# Minibinder design against a NifB/NifX family protein

The target is a NifB/NifX family molybdenum-iron cluster-binding protein from Desulfobacterales, possibly a single domain of it.

Target sequence: MRVAVAVWKDRISPVFDVSRDILVLDIENGIITGKHGERFASDNSAHKLTRLAELRVQKLICGAISQPLADMLTSNGIKTLSFIAGGIEEVIAAYLAGNLPNPALSMPGCCSRRRRSRREVGLGRYRKNTWDTGETTNQKDK

Starting binder: NEISKEDLRYHLGYGVISLSEKSGISVSEIFKLLKKPKVRKLFSKSMLEYFEENGYGKVSEKRIEKALKELLEMAN

Structure prediction before any mutation:
Amino acid sequence: MRVAVAVWKDRISPVFDVSRDILVLDIENGIITGKHGERFASDNSAHKLTRLAELRVQKLICGAISQPLADMLTSNGIKTLSFIAGGIEEVIAAYLAGNLPNPALSMPGCCSRRRRSRREVGLGRYRKNTWDTGETTNQKDK
Amino acid sequence: NEISKEDLRYHLGYGVISLSEKSGISVSEIFKLLKKPKVRKLFSKSMLEYFEENGYGKVSEKRIEKALKELLEMAN
């Protein structure tokens, strides 16, 4: 299984839409068998999708992601674990242990946060989790 | 006590996603607009209000500006 992790300075990159660096993992039977870095040539969504497909990536672990980009990845067979936060080693260890999504490794304010659903002040106020970190895009059930 | 630098970046990332959804402007284009000091100032003010209203305590504009510049560098 091949997994990409969006990275920046040894942590999960905050926003995938503009992230350029990924760590590509080959995982077999819960063991990393290969690992290498890749860098996107641009933040263009079609380019990033094409590169992930060329790299044979099946799953992406990332931070924040826009709904249009998330939908595009899903429609092309790339499953996402999104709105993940933390150091890369910690996140990878949790993933291999079957512990993602995990509240301790979720972006702040995600997952059943309280939204006043009242009023937004500016555009940074309301960040409803309509993209439901991990659960909506991480269907393990067969 | 104080919001960490890492959490600040994640909140700013959420802020950009929220702005993109509300405005219809792509995230990539918003990052280009944030290169303009006037746009950064407006966005930082909105984030200050968000932090205050959500109980994160006082976050200085200087810290927000620094974190935004780091995100802009990431996008390069």
């Amino acid at each position: 299984m091949r997994v990409a992790v969006a990275v920046w300075k040894d942590r999960i990159s905050p926003v995938f839409d503009v992230s350029r660096d990924i760590l590509v993992l080959d995982i077999e039977n819960g063991i990393i068998t290969g690992k290498h870095g890749e860098r996107f040539a641009s933040d263009n969504s079609a380019h990033k999708l094409t590169r992930l497909a060329e790299l044979r990536v099946q799953k992406l672990i990332c931070g924040a992601i826009s709904q249009p980009l998330a939908d595009m990845l899903t429609s092309n067979g790339i499953k996402t674990l999104s709105f993940i936060a933390g150091g890369i080693e910690e996140v990878i260890a949790a993933y291999l242990a079957g512990n993602l999504p995990n509240p301790a490794l979720s972006m702040p304010g995600c997952c059943s946060r309280r939204r006043r659903s009242r009023r937004e002040v500016g555009l940074g106020r309301y960040r409803k989790n309509t993209w439901d970190t991990g659960e909506t895009t991480n269907q393990k059930d067969k | 006590n104080e919001i960490s630098k890492e959490d600040l970046r994640y909140h700013l990332g959420y802020g950009v996603i929220s702005l993109s959804e509300k405005s219809g402007i792509s995230v990539s284009e918003i990052f280009k607009l944030l290169k303009k000091p006037k746009v950064r100032k407006l966005f930082s003010k909105s984030m200050l209000e968000y932090f205050e209203e959500n109980g994160y305590g006082k976050v200085s504009e200087k810290r927000i500006e620094k974190a935004l510049k780091e995100l802009l560098e990431m996008a390069n």

All structures and binding outcomes here are computed predictions, and none has been checked by experiment.

## Variant 1: binder positions 18 and 19

Against the incumbent, initially the starting binder, methionine in place of Ser18 and arginine in place of Leu19 are predicted to leave binding essentially unchanged. Both lie in helix 1. Met18 only grazes target Trp131, while position 19 trades target Leu123 for Trp131 as the binder resettles. Binder Glu6 also gains a salt bridge to target Arg11, without net benefit.

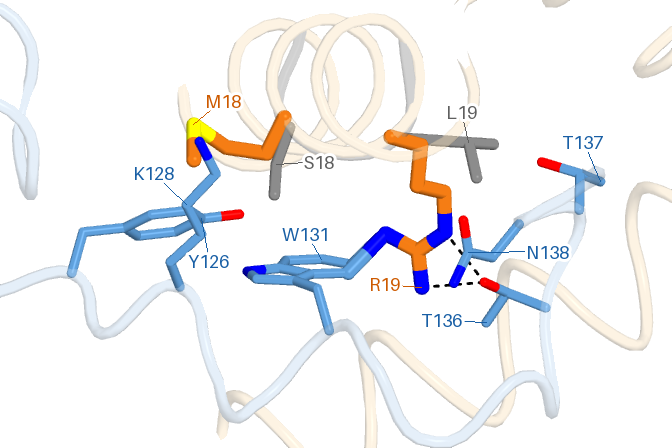
Methionine in place of Ser18 and arginine in place of Leu19 near target Trp131, with old side chains gray, new ones orange and target residues blue. Only one of the repeated predictions is pictured each time, with dashes for its possible hydrogen bonds; some don't hold up in repeat predictions, and the text doesn't count them.

## Variant 2: binder positions 9 and 11

With lysine in place of Arg9 and glutamine in place of His11, predicted binding stays flat. Lys9 gives up arginine's contact with target Trp8. Gln11 still rests against target Pro108 and adds a hydrogen bond to its backbone, so the loss and gain may cancel.

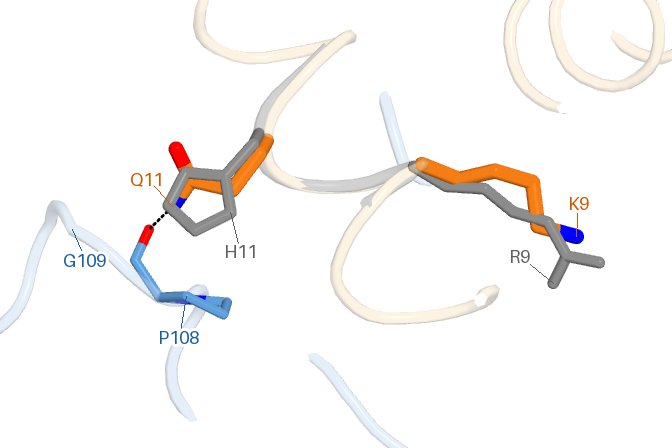
Glutamine in place of His11 and lysine in place of Arg9, with target Pro108 and Gly109.

## Variant 3: binder positions 53 and 71

The variant with aspartate in place of Glu53 and histidine in place of Leu71 is expected to bind less avidly than the incumbent. In helix 3, the shorter acid loses the salt bridge to target Arg125. In helix 4, His71 still meets target Pro14, but offers that nonpolar ring a more polar partner. Either substitution could be responsible.

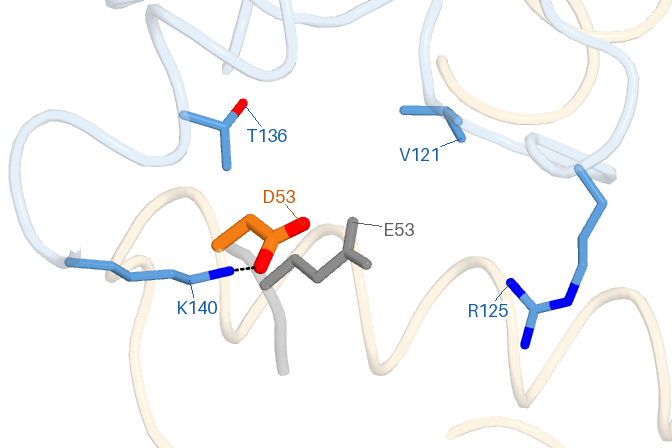
Aspartate in place of Glu53, with target Val121 and Arg125.

## Variant 4: binder positions 11 and 14

Glutamate in place of both His11 and Tyr14 is predicted to make a binder comparable to the incumbent. Glu11 stays against target Pro108. Glu14 keeps tyrosine's contact with target Met107, drops Phe83 and Cys110, and forms a salt bridge with target Arg119. The aromatic ring appears replaceable.

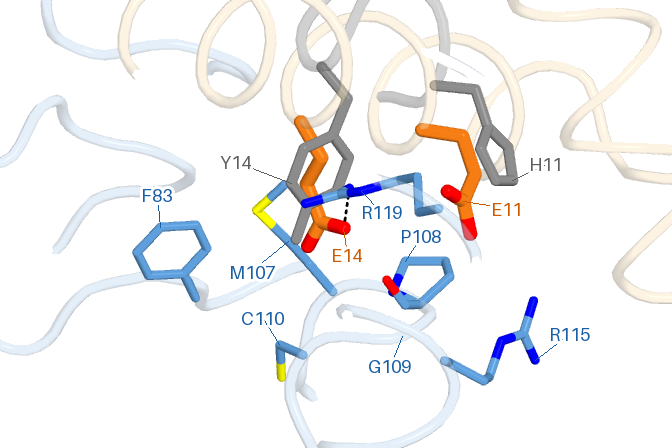
Glutamate in place of Tyr14 and His11, with target Phe83, Met107, Pro108 and Arg119.

## Variant 5: binder positions 21 and 27

With methionine in place of Glu21 and isoleucine in place of Val27, predicted binding falls sharply. Glu21 has no stable target partner, while Val27, in helix 2, lies against target Asp17. Extra bulk there might interfere, but the variant cannot be placed reliably on the target, so the cause is unknown.

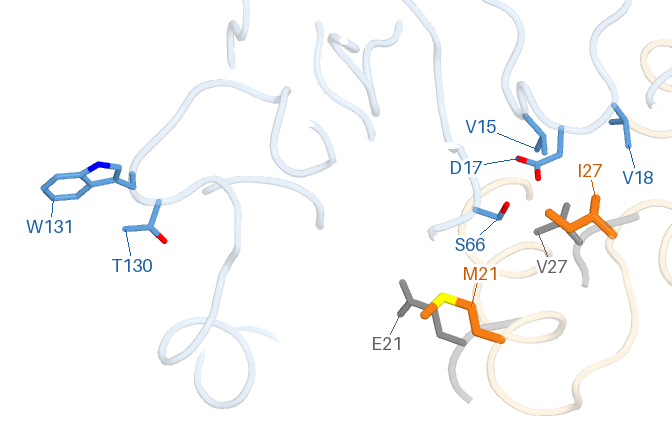
Isoleucine in place of Val27 and methionine in place of Glu21, with target Asp17, Val18 and Ser66.

## Variant 6: binder positions 10 and 22

The variant with leucine in place of Tyr10 and asparagine in place of Lys22 is expected to bind less avidly than the incumbent. Tyr10 hydrogen-bonds to the backbone of target Ile12 and Gly86 and nestles among Pro14, Ala85, Met107 and Pro108. Leucine, lacking a hydroxyl, retains only Pro14 and Met107. Position 22 is marginal before and after, making tyrosine's loss the likelier cause.

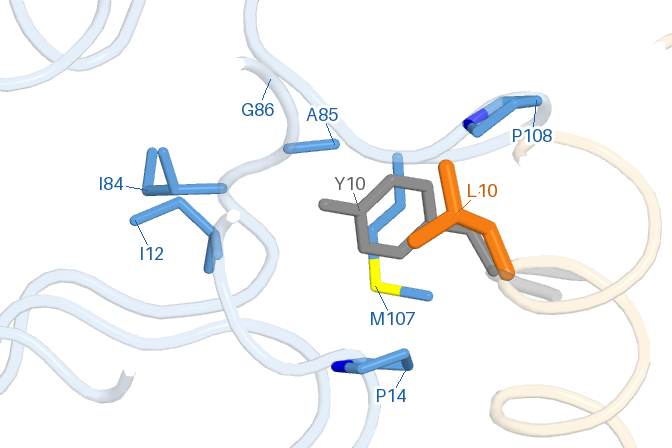
Leucine in place of Tyr10, with target Ile12, Pro14, Gly86 and Met107.

## Variant 7: binder positions 17 and 74

Against the incumbent, glutamine in place of Ile17 and valine in place of Met74 are predicted to leave a far poorer binder. Ile17 covers target Ala64, Ile65 and Ser66, and Met74 reaches target Trp8 and Pro14. Making one polar and the other shorter plausibly weakens both nonpolar patches, although no dependable bound structure emerges to show it.

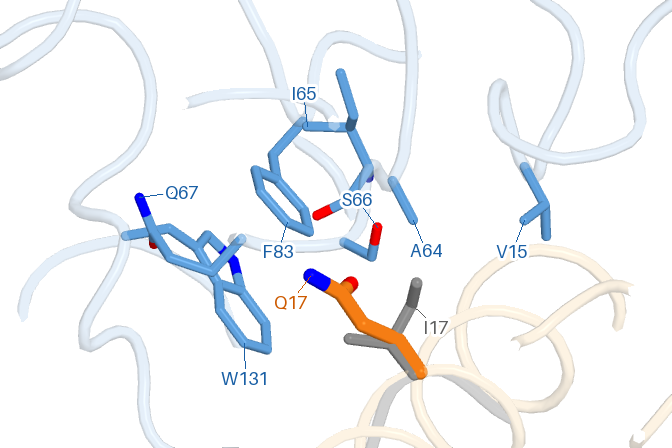
Glutamine in place of Ile17, overlaid on the incumbent's pose, with target Ala64, Ile65 and Ser66.

## Variant 8: binder positions 14 and 75

With serine in place of Tyr14 and glutamine in place of Ala75, predicted binding goes up. Ser14 sheds tyrosine's packing and merely brushes target Ala64 and Met107. Gln75 keeps alanine's contact with target Val18 and adds hydrogen bonds to target Asp43 and, through backbone, Arg20. Helix 4 engages more broadly: binder Leu71 reaches target Trp8, and binder Met74 reaches target Val15 and Val18. The smaller residue may permit this seating, or the new bonds may favor it. This variant becomes the incumbent.

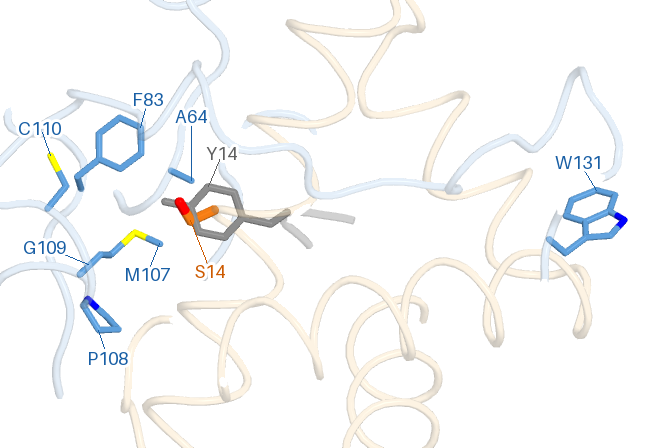
Serine in place of Tyr14, with target Ala64, Phe83 and Met107.

## Variant 9: binder positions 22 and 46

The variant with asparagine in place of Lys22 and phenylalanine in place of Ser46 is expected to bind much less avidly than the incumbent. Lys22 and Ser46 now hydrogen-bond to the backbone of target Ser117 and Gly122, respectively. Both bonds disappear, as does the one from binder Tyr10 to target Gly86. Phe46 leans on target Leu123, apparently too little compensation.

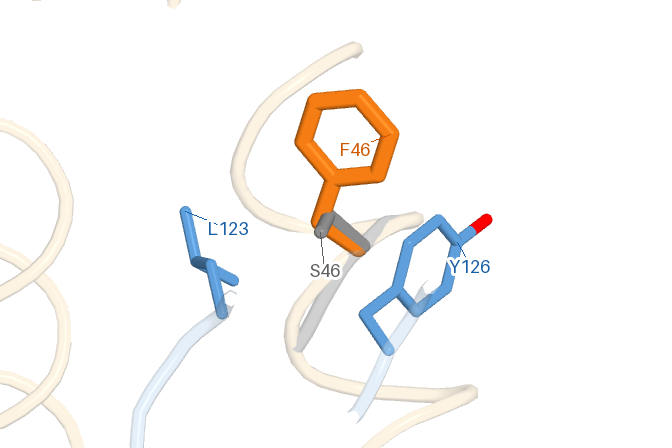
Phenylalanine in place of Ser46, old binder overlaid on the new pose, with target Leu123 and Tyr126.

## Variant 10: binder positions 10 and 15

Against the incumbent, glutamate in place of Tyr10 and valine in place of Gly15 are predicted to leave a far poorer binder. Glu10 keeps none of tyrosine's contacts, as might be expected of a charge in a largely nonpolar site. Val15 loses glycine's faint touch on target Val121, and binder Ile17 and Leu71 slip off target Ala64 and Trp8, respectively.

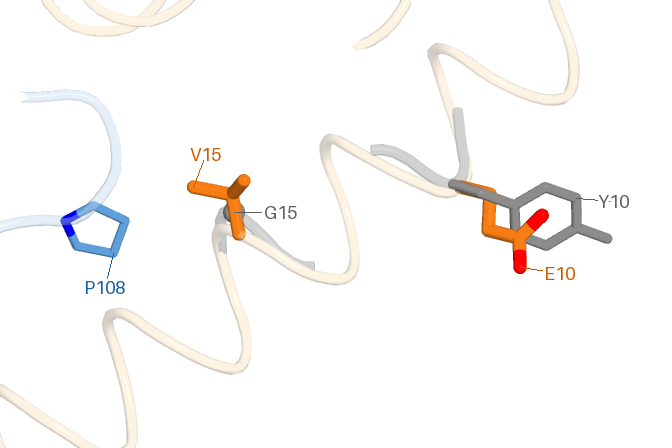
Glutamate in place of Tyr10 and valine in place of Gly15, old binder overlaid on the new pose, with target Pro108.

## Variant 11: binder positions 9 and 20

With tryptophan in place of Arg9 and histidine in place of Ser20, predicted binding goes up. Arg9 meets only target Trp8, whereas the broad, uncharged indole also spreads over target Lys9 and Arg11, removing a positive charge from their vicinity. His20 reaches target Ser66, where serine has no lasting contact. Both may contribute, and this variant becomes the incumbent.

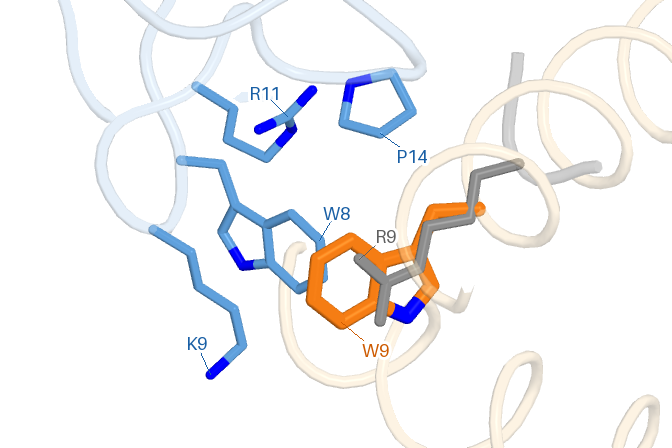
Tryptophan in place of Arg9, with target Trp8, Lys9 and Arg11.

## Variant 12: binder positions 56 and 75

The variant with phenylalanine in place of Tyr56 and valine in place of Gln75 is expected to bind about as well as the incumbent. Loop position 56 loses only a glancing contact with target Gly109. Val75 cannot hydrogen-bond to target Asp43, but sits against Val18 and preserves the backbone bond to Arg20. Glutamine's side-chain bond therefore seems dispensable.

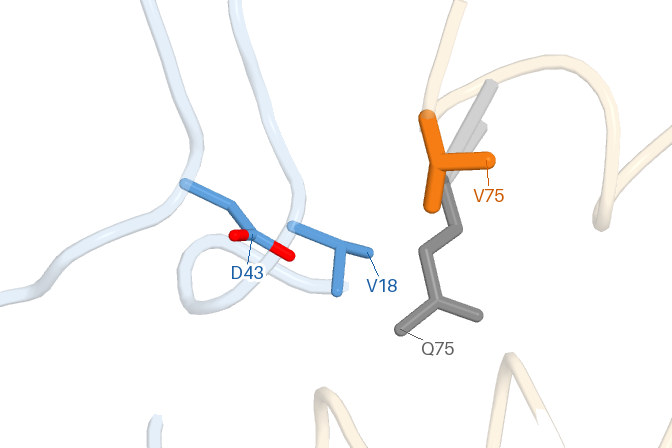
Valine in place of Gln75, with target Val18 and Asp43.

## Variant 13: binder positions 19 and 56

Against the incumbent, tyrosine in place of Leu19 and glycine in place of Tyr56 are predicted to leave binding essentially unchanged. Leu19 has no steady partner in the incumbent, while Tyr19 meets target Tyr126 and Lys128. Gly56 leaves the target untouched. Neither the added ring nor the removed one appears decisive.

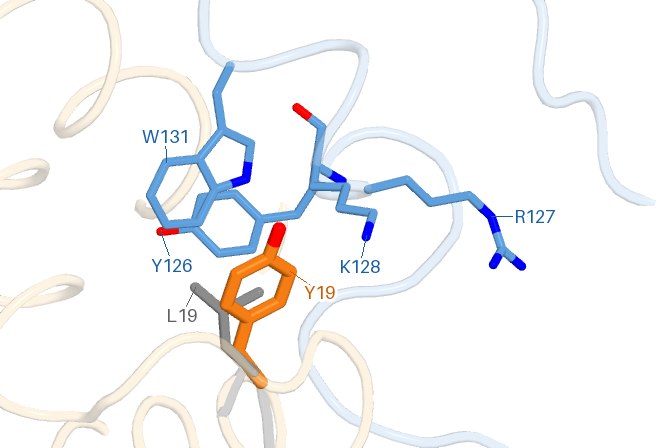
Tyrosine in place of Leu19, old binder overlaid on the new pose, with target Tyr126 and Lys128.

## Variant 14: binder positions 6 and 19

With alanine in place of Glu6 and glutamine in place of Leu19, predicted binding stays flat. Ala6 still contacts target Arg11, suggesting that the acid is unnecessary. Gln19 finds target Trp131, another new contact at this position without evident benefit.

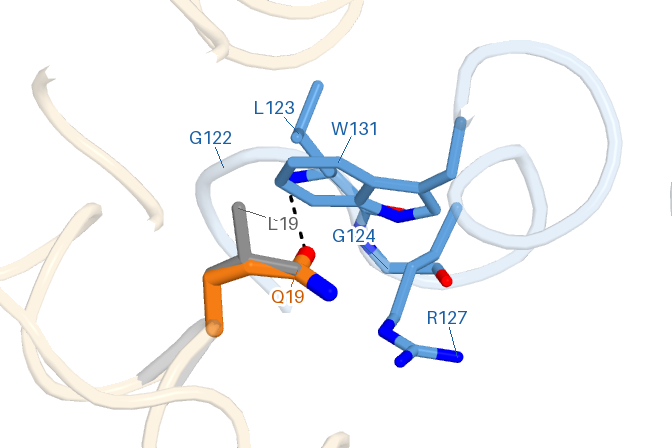
Glutamine in place of Leu19, old binder overlaid on the new pose, with target Leu123 and Trp131.

## Variant 15: binder positions 13 and 46

The variant with alanine in place of Gly13 and aspartate in place of Ser46 is expected to bind much less avidly than the incumbent. Gly13 lies just off target Pro14, Val15, Ala64 and Met107. Ala13 presses on Pro14, perhaps wedging helix 1 away. Asp46 gains a salt bridge to target Arg125, but binder Ile17, Ser28 and Leu71 lose target Ser66, Asp43 and Trp8, respectively.

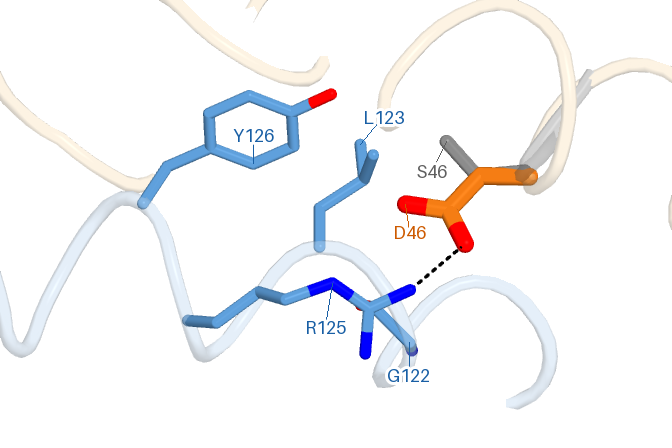
Aspartate in place of Ser46, old binder overlaid on the new pose, with target Arg125 and Tyr126.

## Variant 16: binder positions 9 and 13

Against the incumbent, tyrosine in place of Trp9 and isoleucine in place of Gly13 are predicted to leave a far poorer binder. Tyr9 holds none of tryptophan's contacts. Ile13 butts against target Val15, and binder Tyr10 loses both its packing and its hydrogen bond with target Ile12. Crowding at position 13 would fit this result and the previous one, though neither isolates it.

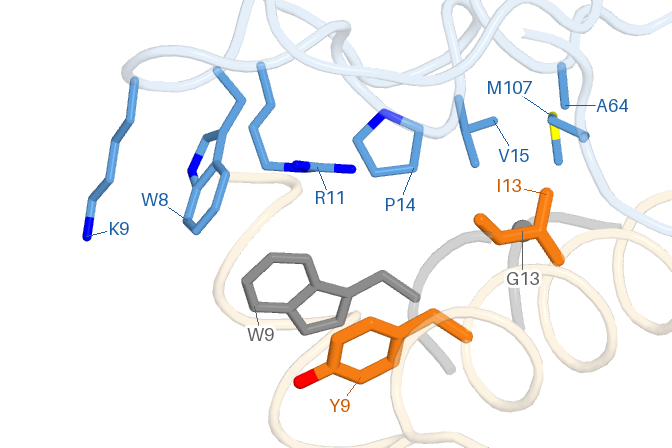
Isoleucine in place of Gly13 and tyrosine in place of Trp9, with target Trp8, Arg11, Pro14 and Val15.

## Variant 17: binder positions 19 and 56

With arginine in place of Leu19 and tryptophan in place of Tyr56, predicted binding falls sharply. No reliable placement on the target is found. The old contacts do not explain this: both positions are peripheral, and Arg19 is tolerated in variant 1, albeit in a different background.

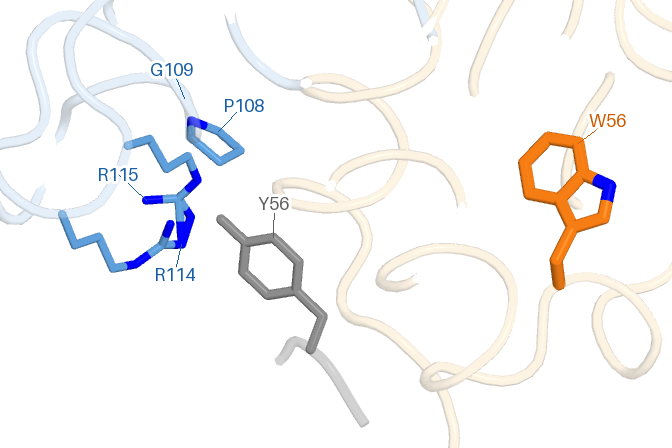
Tryptophan in place of Tyr56, overlaid on the incumbent's pose, with target Pro108, Gly109, Arg114 and Arg115.

## The resulting design

The best design is variant 11, carrying tryptophan in place of Arg9, serine in place of Tyr14, histidine in place of Ser20 and glutamine in place of Ala75. It is predicted to bind far better than the starting binder, with a confidently modelled interface.

Final binder: NEISKEDLWYHLGSGVISLHEKSGISVSEIFKLLKKPKVRKLFSKSMLEYFEENGYGKVSEKRIEKALKELLEMQN

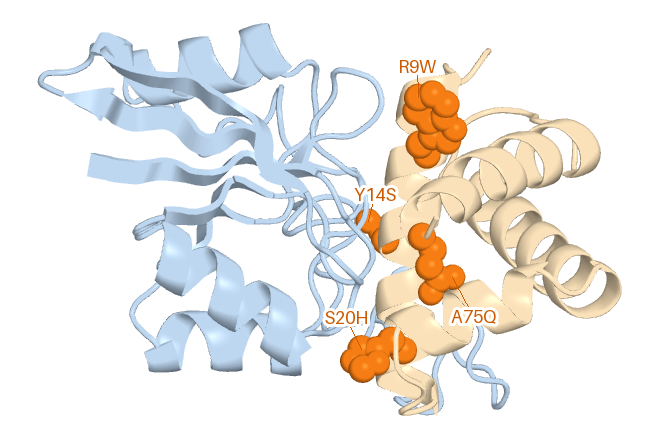
The final complex, with the target pale blue, the binder pale orange and side chains that differ from the start as orange spheres.

## What the predictions favor

Because the substitutions come in pairs, preferences at single positions are inferences. In binder helix 1, the predictions favor tyrosine at 10, whose ring fits beside target Pro14 and Met107 while it hydrogen-bonds to the backbone of target Ile12 and Gly86. They also favor tryptophan at 9 over target Trp8, Lys9 and Arg11, glycine at 13, and nonpolar Ile17 against target Ala64 to Ser66. Small Ser14, and His20 beside target Ser66, each belong to an improving pair.

In binder helix 4, hydrophobic Leu71 and Met74 cover target Trp8 and Pro14, and position 75 accepts glutamine or valine. In helix 2, binder Val27 and Phe31 cover target Asp17, Val15 and Val18, and binder Ser28 hydrogen-bonds to target Asp43.

Binder positions 6, 11 and 19 are comparatively forgiving, and new salt bridges alone are a poor guide to predicted binding. The predictions argue against replacing binder Tyr10, enlarging Gly13, or making the nonpolar anchors polar or shorter, and they urge caution over replacing Lys22, Val27, Ser46 or Glu53, or putting tryptophan at 56.